Client: The target is the ribosomal processing cysteine protease Prp from Thermoactinomycetaceae.

Target sequence: MIQVTITRDSQGRLERVVMDGHADFGEYGRDIVCAAVSGVAIGLANATEKLLGVRIHGDADEVSGGHLECQLPKGLAPDVEERVRLLMEAMATSLQSIADEYRSFVKVTENTL

Starting nanobody, numbered sequentially along the chain: QVQLQESGGGLVQPGGSLRLSCAASGRTSGISFMSWFRQAPGKEREFVATAYGSGALTFYADSVQGRFTVSRDNAKNTVYLQMNSLKPEDTAVYYCAILQSTEDGEAELYWGQGTQVTVSS

Modelled complex:
Amino acid sequence: MIQVTITRDSQGRLERVVMDGHADFGEYGRDIVCAAVSGVAIGLANATEKLLGVRIHGDADEVSGGHLECQLPKGLAPDVEERVRLLMEAMATSLQSIADEYRSFVKVTENTL
Amino acid sequence: QVQLQESGGGLVQPGGSLRLSCAASGRTSGISFMSWFRQAPGKEREFVATAYGSGALTFYADSVQGRFTVSRDNAKNTVYLQMNSLKPEDTAVYYCAILQSTEDGEAELYWGQGTQVTVSS
């Protein structure tokens, strides 16, 4: 089971996305689902850095251990923060779509700060 | 049941290109992932690429990133693999695979028969 934890502030805005674990499916099905989940997260994290100059994730090796964490940095200018939050919302939305279809392999949990 | 038929394999020189196709037929509802795997002689079958949903979201193994492009045509239930800048290490049997979701949130994996790609002088 891949566990996706989405953390929002008191206004419902994205603060953090954490992914842990692996899909419990035959080896090749695991490869497909894990590739999609990690690709969404890493792809949007890299896009955030390239487009906005903002790093939201750790170094590349985190995904190989079945853990990835994306965090909204503190101290951003308000217009930059809004754009970073939009990209993190796109990430969360894409992960939820996969989880809705593959409920036995991906679970999304939401927390409020 | 879903049936998968690959085509487009062949012999190509290093640096060349090939385009693979795989058409799905039968009970094709619920096909969220259309994927490519490959198996080189003496090696395990490995993930290459997948296209999710509409095909706007695509994912690749590191070894092919930037050289291969997966795409799908949902009206034809067909997935494609455009392979550019081919290297001898890309030599393998390429398999189409689909992951078909079920109403209970489970999935079934279906395989094509494979198509040979050989990259050689």

Consultant: All structures and binding effects here are computed, and none is measured.

Client: The first round pairs F59Y with L99I. The binder's Phe59, in CDR2, lies against target Ala35, Ala36, Gly39 and Val40, and its Leu99, in CDR3, touches target Phe25 and Tyr102. What happens?

Consultant: The pair is predicted to impair binding severely, so the starting design stays. No reliable bound arrangement emerges. An added hydroxyl may suit that nonpolar patch poorly, or isoleucine's branching may disturb the packing, but the effects can't be separated.

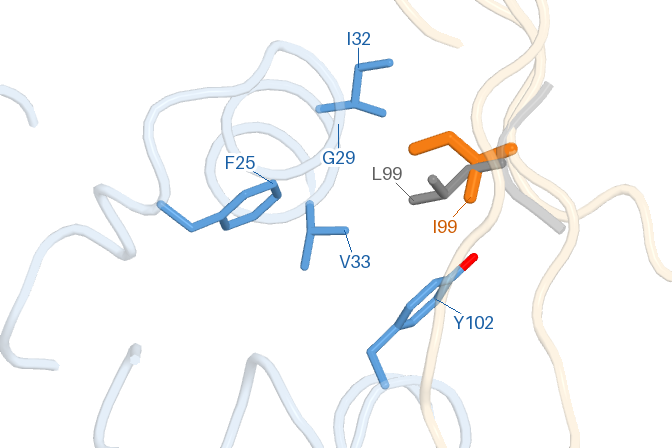
L99I near target Phe25, Gly29, Ile32 and Tyr102, with the old side chain gray, the new one orange and target residues blue. The close-ups each come from a single predicted structure, whose polar contacts are dashed; the text counts only contacts that most of the models share.

Client: What about E106D? Glu106, in the binder's CDR3, hydrogen-bonds to target Ser104.

Consultant: That is predicted to boost binding and gives the best design so far. Aspartate keeps the bond to Ser104. Its shorter side chain may make the same interaction with less flexibility to give up.

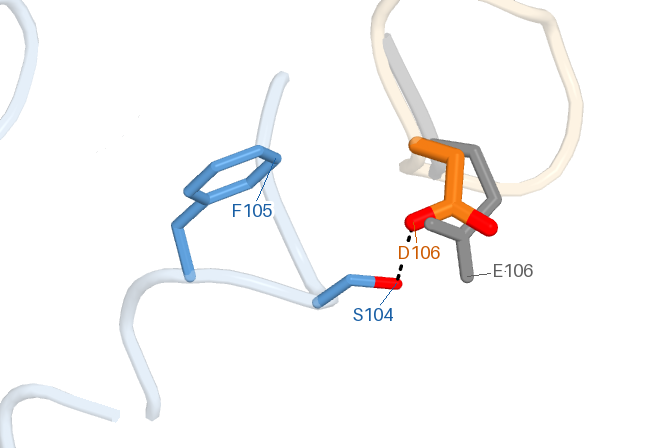
E106D beside target Ser104 and Phe105.

Client: Next is F33D, in CDR1, where the phenylalanine rests against target Ile32, Ala36 and Tyr102.

Consultant: The design ranks far lower, with no dependable placement on the target, and is dropped. The likely cause is that a small, charged side chain replaces a large nonpolar one among hydrophobic neighbors.

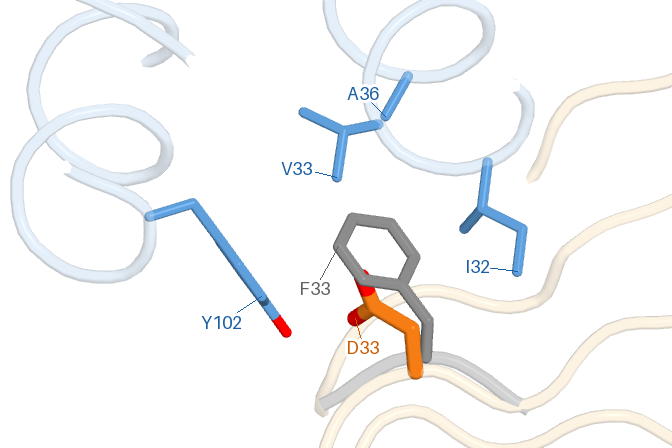
F33D, laid onto the earlier design's pose, with target Ile32, Val33, Ala36 and Tyr102.

Client: And G105R with D106R? In CDR3, Gly105 forms backbone-to-backbone hydrogen bonds with target Arg103 and Ser104, and Asp106 bonds to that same serine.

Consultant: These are expected to reduce affinity greatly, and neither is kept. The complex is too uncertain to read contacts from. The arginines might repel target Arg103, or the loop might need glycine's backbone freedom.

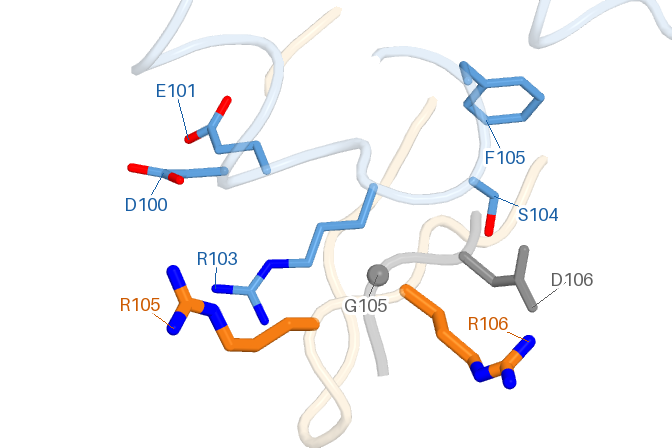
G105R and D106R near target Glu101, Arg103, Ser104 and Phe105.

Client: How do D104N and L109K fare? Both are in CDR3, where Asp104 grazes target Arg103 and Leu109 leans on target Tyr28.

Consultant: The modelled interface deteriorates sharply, so both are discarded. Asn104 only brushes target Arg103 and Ser104. Lys109 still reaches Tyr28, but binder Ser35 loses target Ile32 and binder Phe47 loses target Ala35. The changed charges may unsettle the wider fit, though neither edit can be blamed alone.

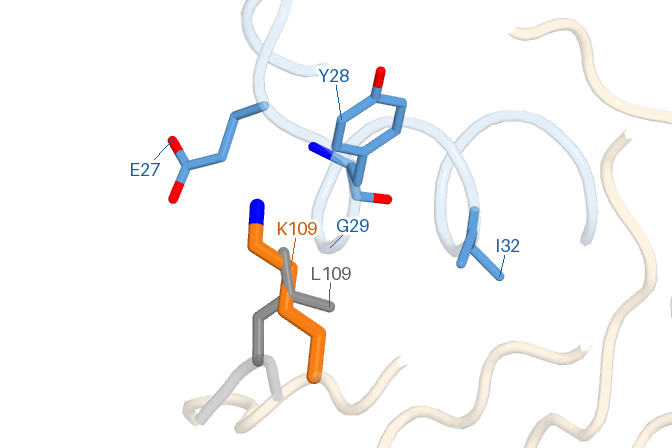
L109K near target Glu27, Tyr28, Gly29 and Ile32.

Client: Suppose that leucine beside target Tyr28 changes by itself, as L109Y?

Consultant: It ranks far lower and leucine stays. With no credible bound pose, I can only infer that a bulky, rigid ring fits this spot poorly, despite having an aromatic neighbor.

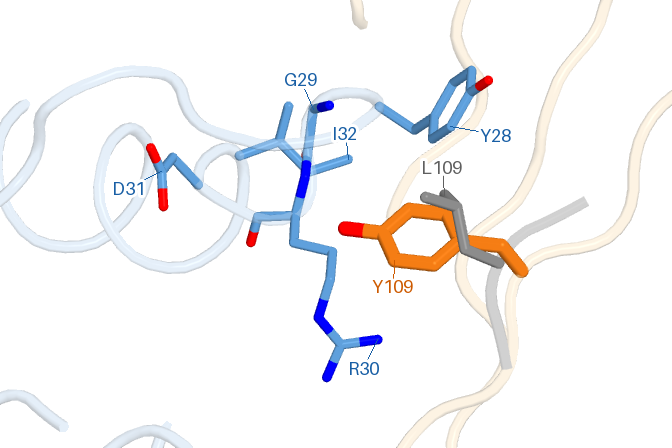
L109Y with target Tyr28, Gly29, Asp31 and Ile32.

Client: Now I31F and E103S. The binder's Ile31, in CDR1, has no consistent target contact, while its Glu103, in CDR3, makes a backbone hydrogen bond to target Arg103.

Consultant: The modelled interface improves, and both edits enter the best design so far. Phe31 lies against target Glu101 and makes a backbone hydrogen bond to target Tyr102. Ser103 retains the bond to Arg103, while binder Ser32 gives up its contacts with Glu101 and Tyr102. The new CDR1 contacts plausibly outweigh that loss, but the credit belongs to the pair.

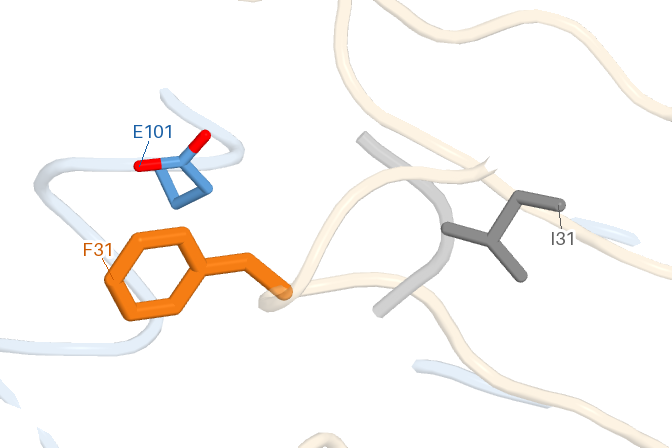
I31F beside target Glu101, with the old binder laid onto the new pose.

Client: What follows from L99I with L109S? Leu99 now touches target Gly29, Ile32 and Tyr102, and Leu109 still meets target Tyr28.

Consultant: A large drop in affinity is expected, so both leucines remain. Ile99 loses Tyr102, and Ser109 has no lasting contact. Binder Phe33 gains target Val33, but binder Ser35, Phe47 and Phe59 lose target Ile32, Ala35 and Val40, respectively. The leucines' shapes may help seat the whole binding face.

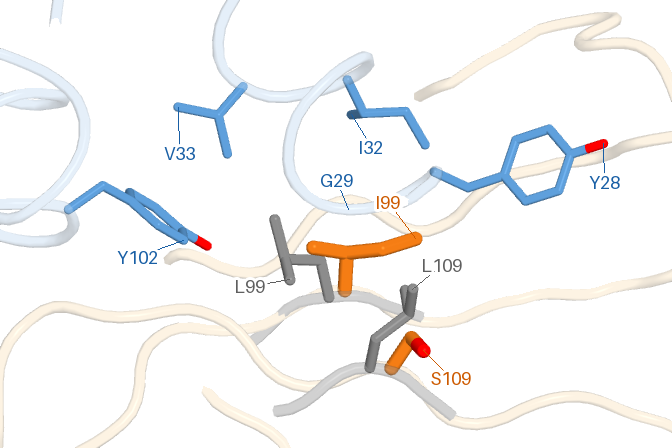
L99I and L109S near target Tyr28, Gly29, Ile32 and Tyr102.

Client: And L99M with L109K, replacing those same leucines against target Gly29, Ile32, Tyr102 and Tyr28?

Consultant: This pair is predicted to diminish binding greatly and is set aside. Met99 touches only Gly29, while Lys109 keeps Tyr28. Binder Phe33 and Leu57 pick up contacts, but binder Ser35 and Phe37 lose Ile32, and framework Arg45 loses Tyr28. Long, flexible side chains seem to fill this space less well.

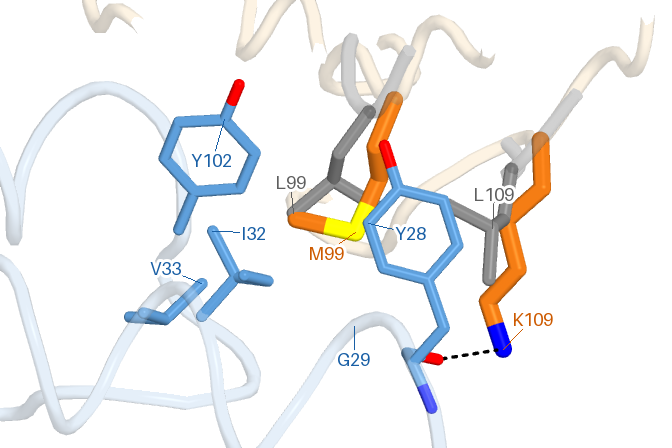
L99M and L109K near target Tyr28, Gly29, Ile32 and Tyr102.

Client: This round combines F33I, F59L, S101N and D106T. Phe33 contacts target Ile32, Ala36 and Tyr102, and Phe59 covers the target's Ala35 to Val40 patch. In CDR3, Ser101 hydrogen-bonds to target Glu101 and touches Tyr102, while Asp106 bonds to target Ser104.

Consultant: The combination ranks far lower and isn't adopted. Ile33 and Asn101 keep their predecessors' partners. Leu59 meets only target Ala35 and Ser38, Thr106 loses the hydrogen bond, and nearby contacts rearrange, with binder Phe47 and Thr50 leaving target Ile32. Reduced nonpolar coverage and the missing bond could both contribute.

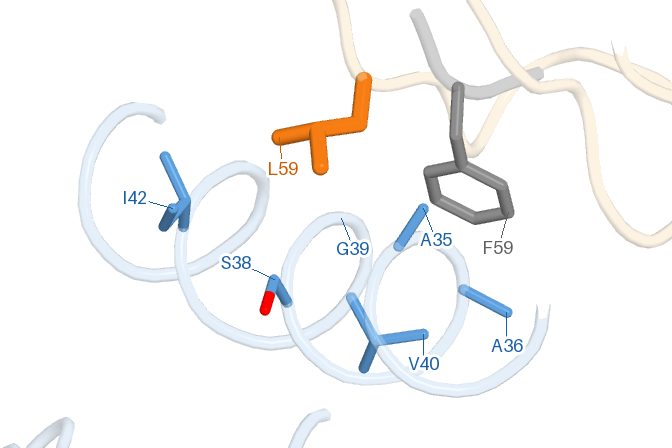
F59L with target Ala35, Ala36, Ser38, Gly39 and Val40.

Client: What does A56G do? That CDR2 alanine has no regular contact with the target.

Consultant: Predicted binding is essentially unchanged, and alanine is retained. Glycine makes no contact either, so the methyl group probably matters little. Binder Leu109's contact with target Tyr28 drops out, with no evident effect on the ranking.

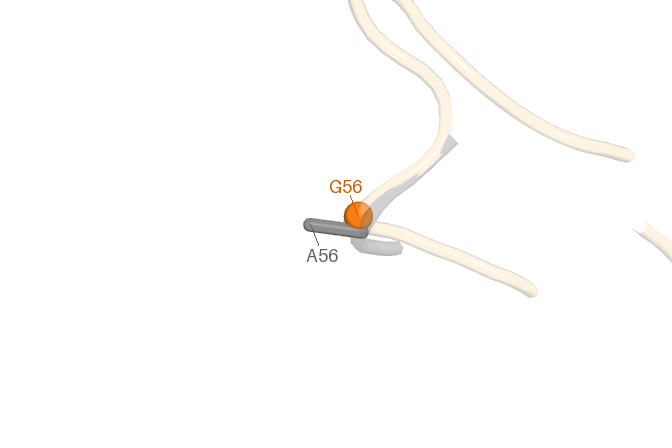
A56G, with no target residue close enough to be drawn.

Client: Then come T28I, F31Y, S103E and E108I. Thr28 in CDR1 and Glu108 in CDR3 lack stable target contacts. Phe31 touches target Glu101 and makes a backbone bond to Tyr102, and Ser103 makes one to target Arg103.

Consultant: Together they are expected to enhance affinity, and all join the best design so far. Tyr31 and the restored Glu103 keep the same interactions, while Ile28 and Ile108 stay clear of the target. The contacts don't explain the gain, and no single edit can claim it.

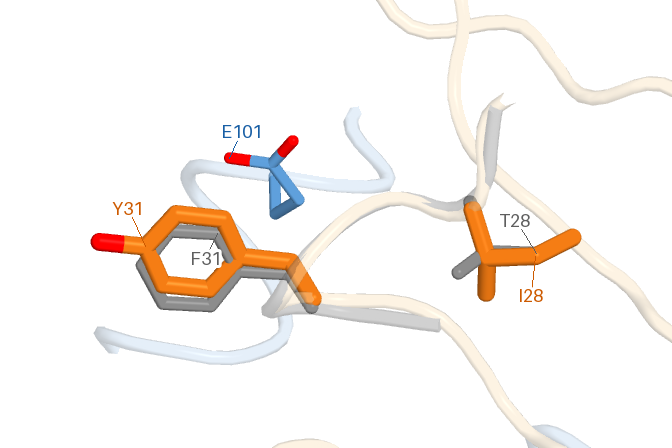
F31Y and T28I, with target Glu101.

Client: How about L109F, in place of the leucine against target Tyr28?

Consultant: The modelled interface deteriorates badly, so Leu109 stays. Phe109 reaches target Gly29 and Ile32 as well as Tyr28, and binder Phe33 gains target Val33. However, binder Ser35 loses Ile32, Phe59 loses target Val40, and Leu99 loses a backbone hydrogen bond to target Tyr102. The ring may wedge the surfaces out of alignment, so extra local contact comes at a cost elsewhere.

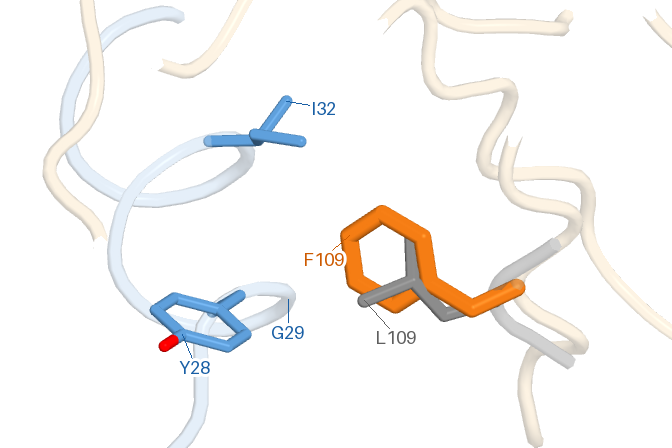
L109F with target Tyr28, Gly29 and Ile32.

Client: Consider F59L, S101R, E103D and G105D. Phe59 covers target Ala35, Ala36, Gly39 and Val40. Ser101 bonds to target Glu101 and touches Tyr102, Glu103 makes a backbone bond to target Arg103, and Gly105 pairs with the backbone of target Arg103 and Ser104.

Consultant: The set is predicted to impair binding heavily and is left behind. Leu59 loses Gly39 and Val40. Arg101 forms a salt bridge with target Glu101 but sits near the like-charged Arg103. Asp105 forms a salt bridge with that arginine, yet the backbone pairing disappears, Asp103 loses contact, and binder Asp106 no longer bonds to Ser104. The salt bridges apparently cannot make up for the lost packing and hydrogen bonds.

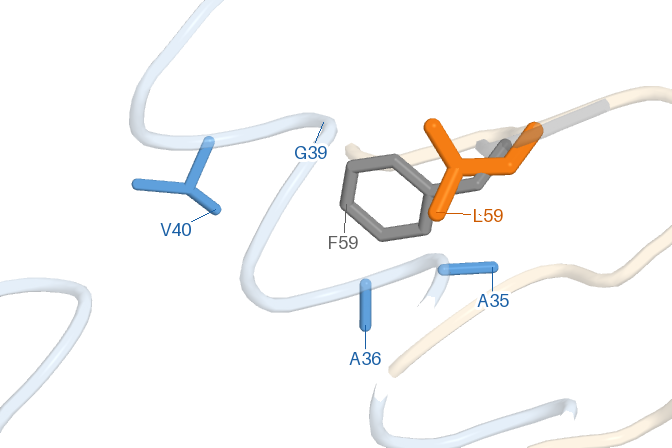
F59L near target Ala35, Ala36, Gly39 and Val40.

Client: What if F59L comes with just G105R, changing the ring on that nonpolar patch and the glycine bonded to target Arg103 and Ser104?

Consultant: That ranks far lower too, and neither edit is carried forward. Leu59 again reaches only target Ala35 and Ala36, and Arg105 merely skims Arg103. Binder Tyr52 loses target Ile98, and binder Glu103 loses its backbone bond. Binder Ser101 gains a bond to target Glu101's backbone but leaves Tyr102. Both regions seem to loosen, so either edit could be responsible.

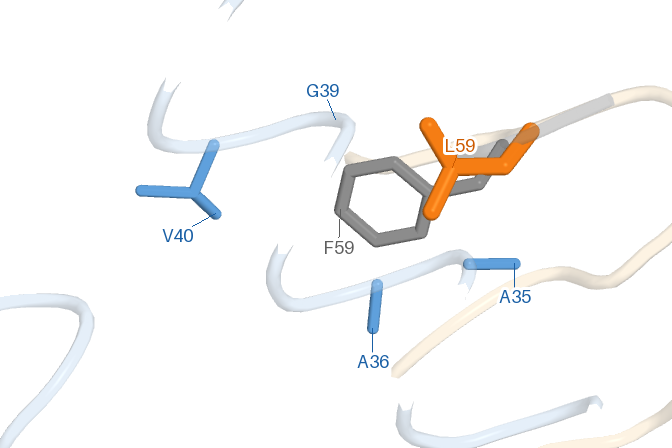
F59L alongside target Ala35, Ala36, Gly39 and Val40.

Client: And S101G alone? The serine hydrogen-bonds to target Glu101 and nestles against it and Tyr102.

Consultant: It is predicted to diminish binding, so serine is kept. Glycine has only glancing contact with either residue and loses the hydrogen bond. That suggests the small hydroxyl side chain is a useful partner for the target's glutamate.

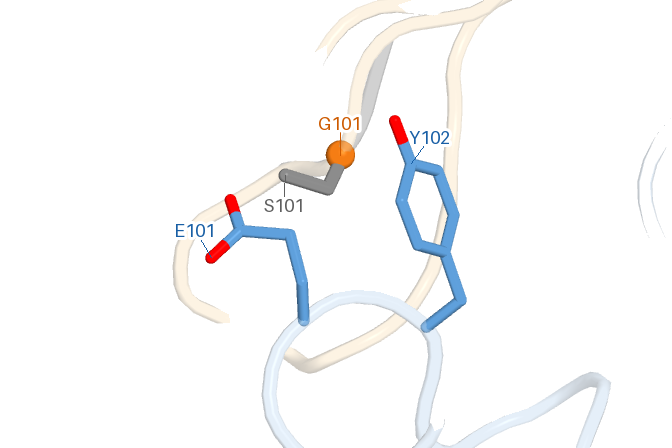
S101G beside target Glu101 and Tyr102.

Client: Another round has F59D, S101G, G105Y and L109N. The old residues meet, respectively, the target's Ala35 to Val40 patch, Glu101 and Tyr102, Arg103 and Ser104, and Tyr28.

Consultant: Affinity is expected to fall steeply, and the edits are rejected. The binder finds no convincing position on the target. Making nonpolar contacts polar while altering the hydrogen-bonding loop probably removes too much support at once.

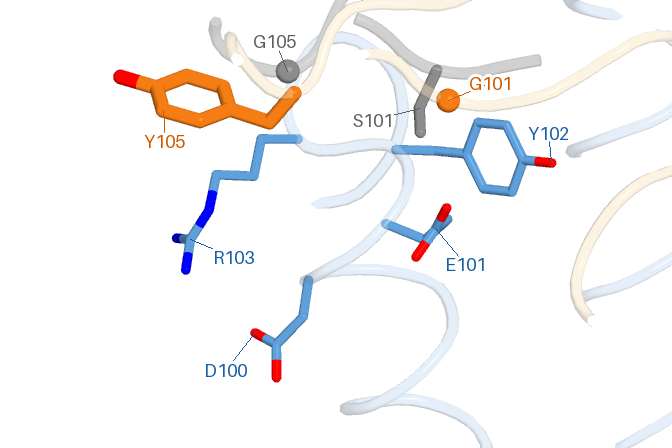
G105Y and S101G near target Asp100, Glu101, Tyr102 and Arg103.

Client: What about F33M, where the ring sits among target Ile32, Ala36 and Tyr102?

Consultant: It ranks lower, though less drastically than aspartate did, and Phe33 stays. Methionine keeps the same partners. Its nonpolar character probably preserves part of the fit, while a flat, rigid ring fills the site better.

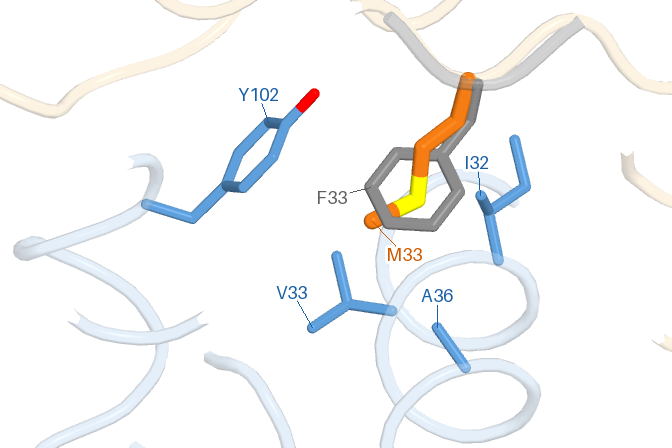
F33M with target Ile32, Val33, Ala36 and Tyr102.

Client: And E103P? The binder's glutamate makes a backbone hydrogen bond to target Arg103.

Consultant: The ranking is about level, so Glu103 remains. Proline keeps the bond, as serine did. This position seems to work mainly through its backbone, although aspartate lost the contact when other edits came with it.

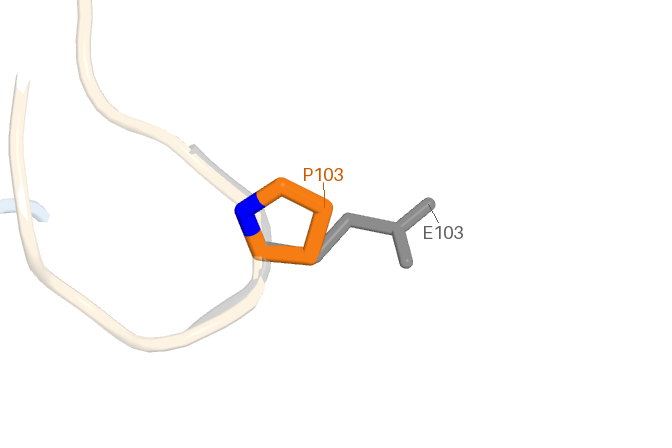
E103P, with no target residue near enough to be drawn.

Client: Which design comes out best overall?

Consultant: The one that differs from the start by T28I, I31Y, E106D and E108I. It ranks far higher than the starting nanobody, and its predicted interface is moderately confident.

Final sequence: QVQLQESGGGLVQPGGSLRLSCAASGRISGYSFMSWFRQAPGKEREFVATAYGSGALTFYADSVQGRFTVSRDNAKNTVYLQMNSLKPEDTAVYYCAILQSTEDGDAILYWGQGTQVTVSS

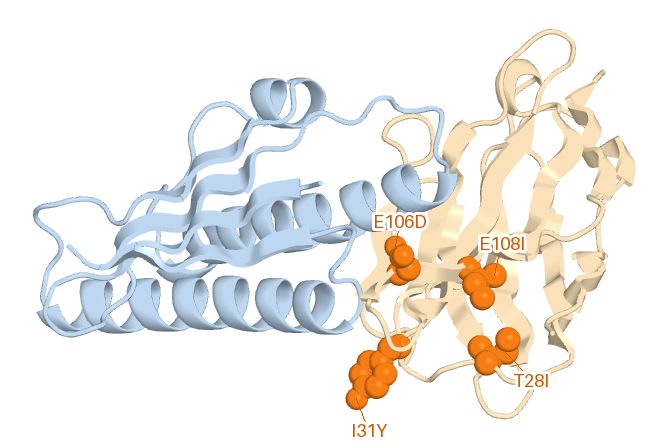
The whole final complex, with the target pale blue, the binder pale orange and side chains that differ from the start as orange spheres.

Client: So what does this target want from a binder?

Consultant: The predictions favor closely fitted nonpolar side chains against its helices. Binder Phe33 suits target Ile32, Ala36 and Tyr102 better than methionine or aspartate. Leu109 suits target Tyr28, where larger rings rank far lower. Phe59 covers target Ala35 to Val40, and Leu99 meets target Gly29, Ile32 and Tyr102. Every variant changing either ranks far lower, though always with other edits present. Framework Phe37, Arg45, Phe47 and Trp111 also line the interface but are untested.

Around the target's Glu101 to Phe105 stretch, the predictions favor small residues and preserved hydrogen bonds: binder Ser101, Asp106 and, on evidence from combined edits only, Gly105. An aromatic at binder position 31 appears in the improved designs, and positions 56 and 103 tolerate some change. They disfavor charged or polar replacements at the nonpolar contacts, extra bulk at position 109, and trading the CDR3 backbone bonds for salt bridges.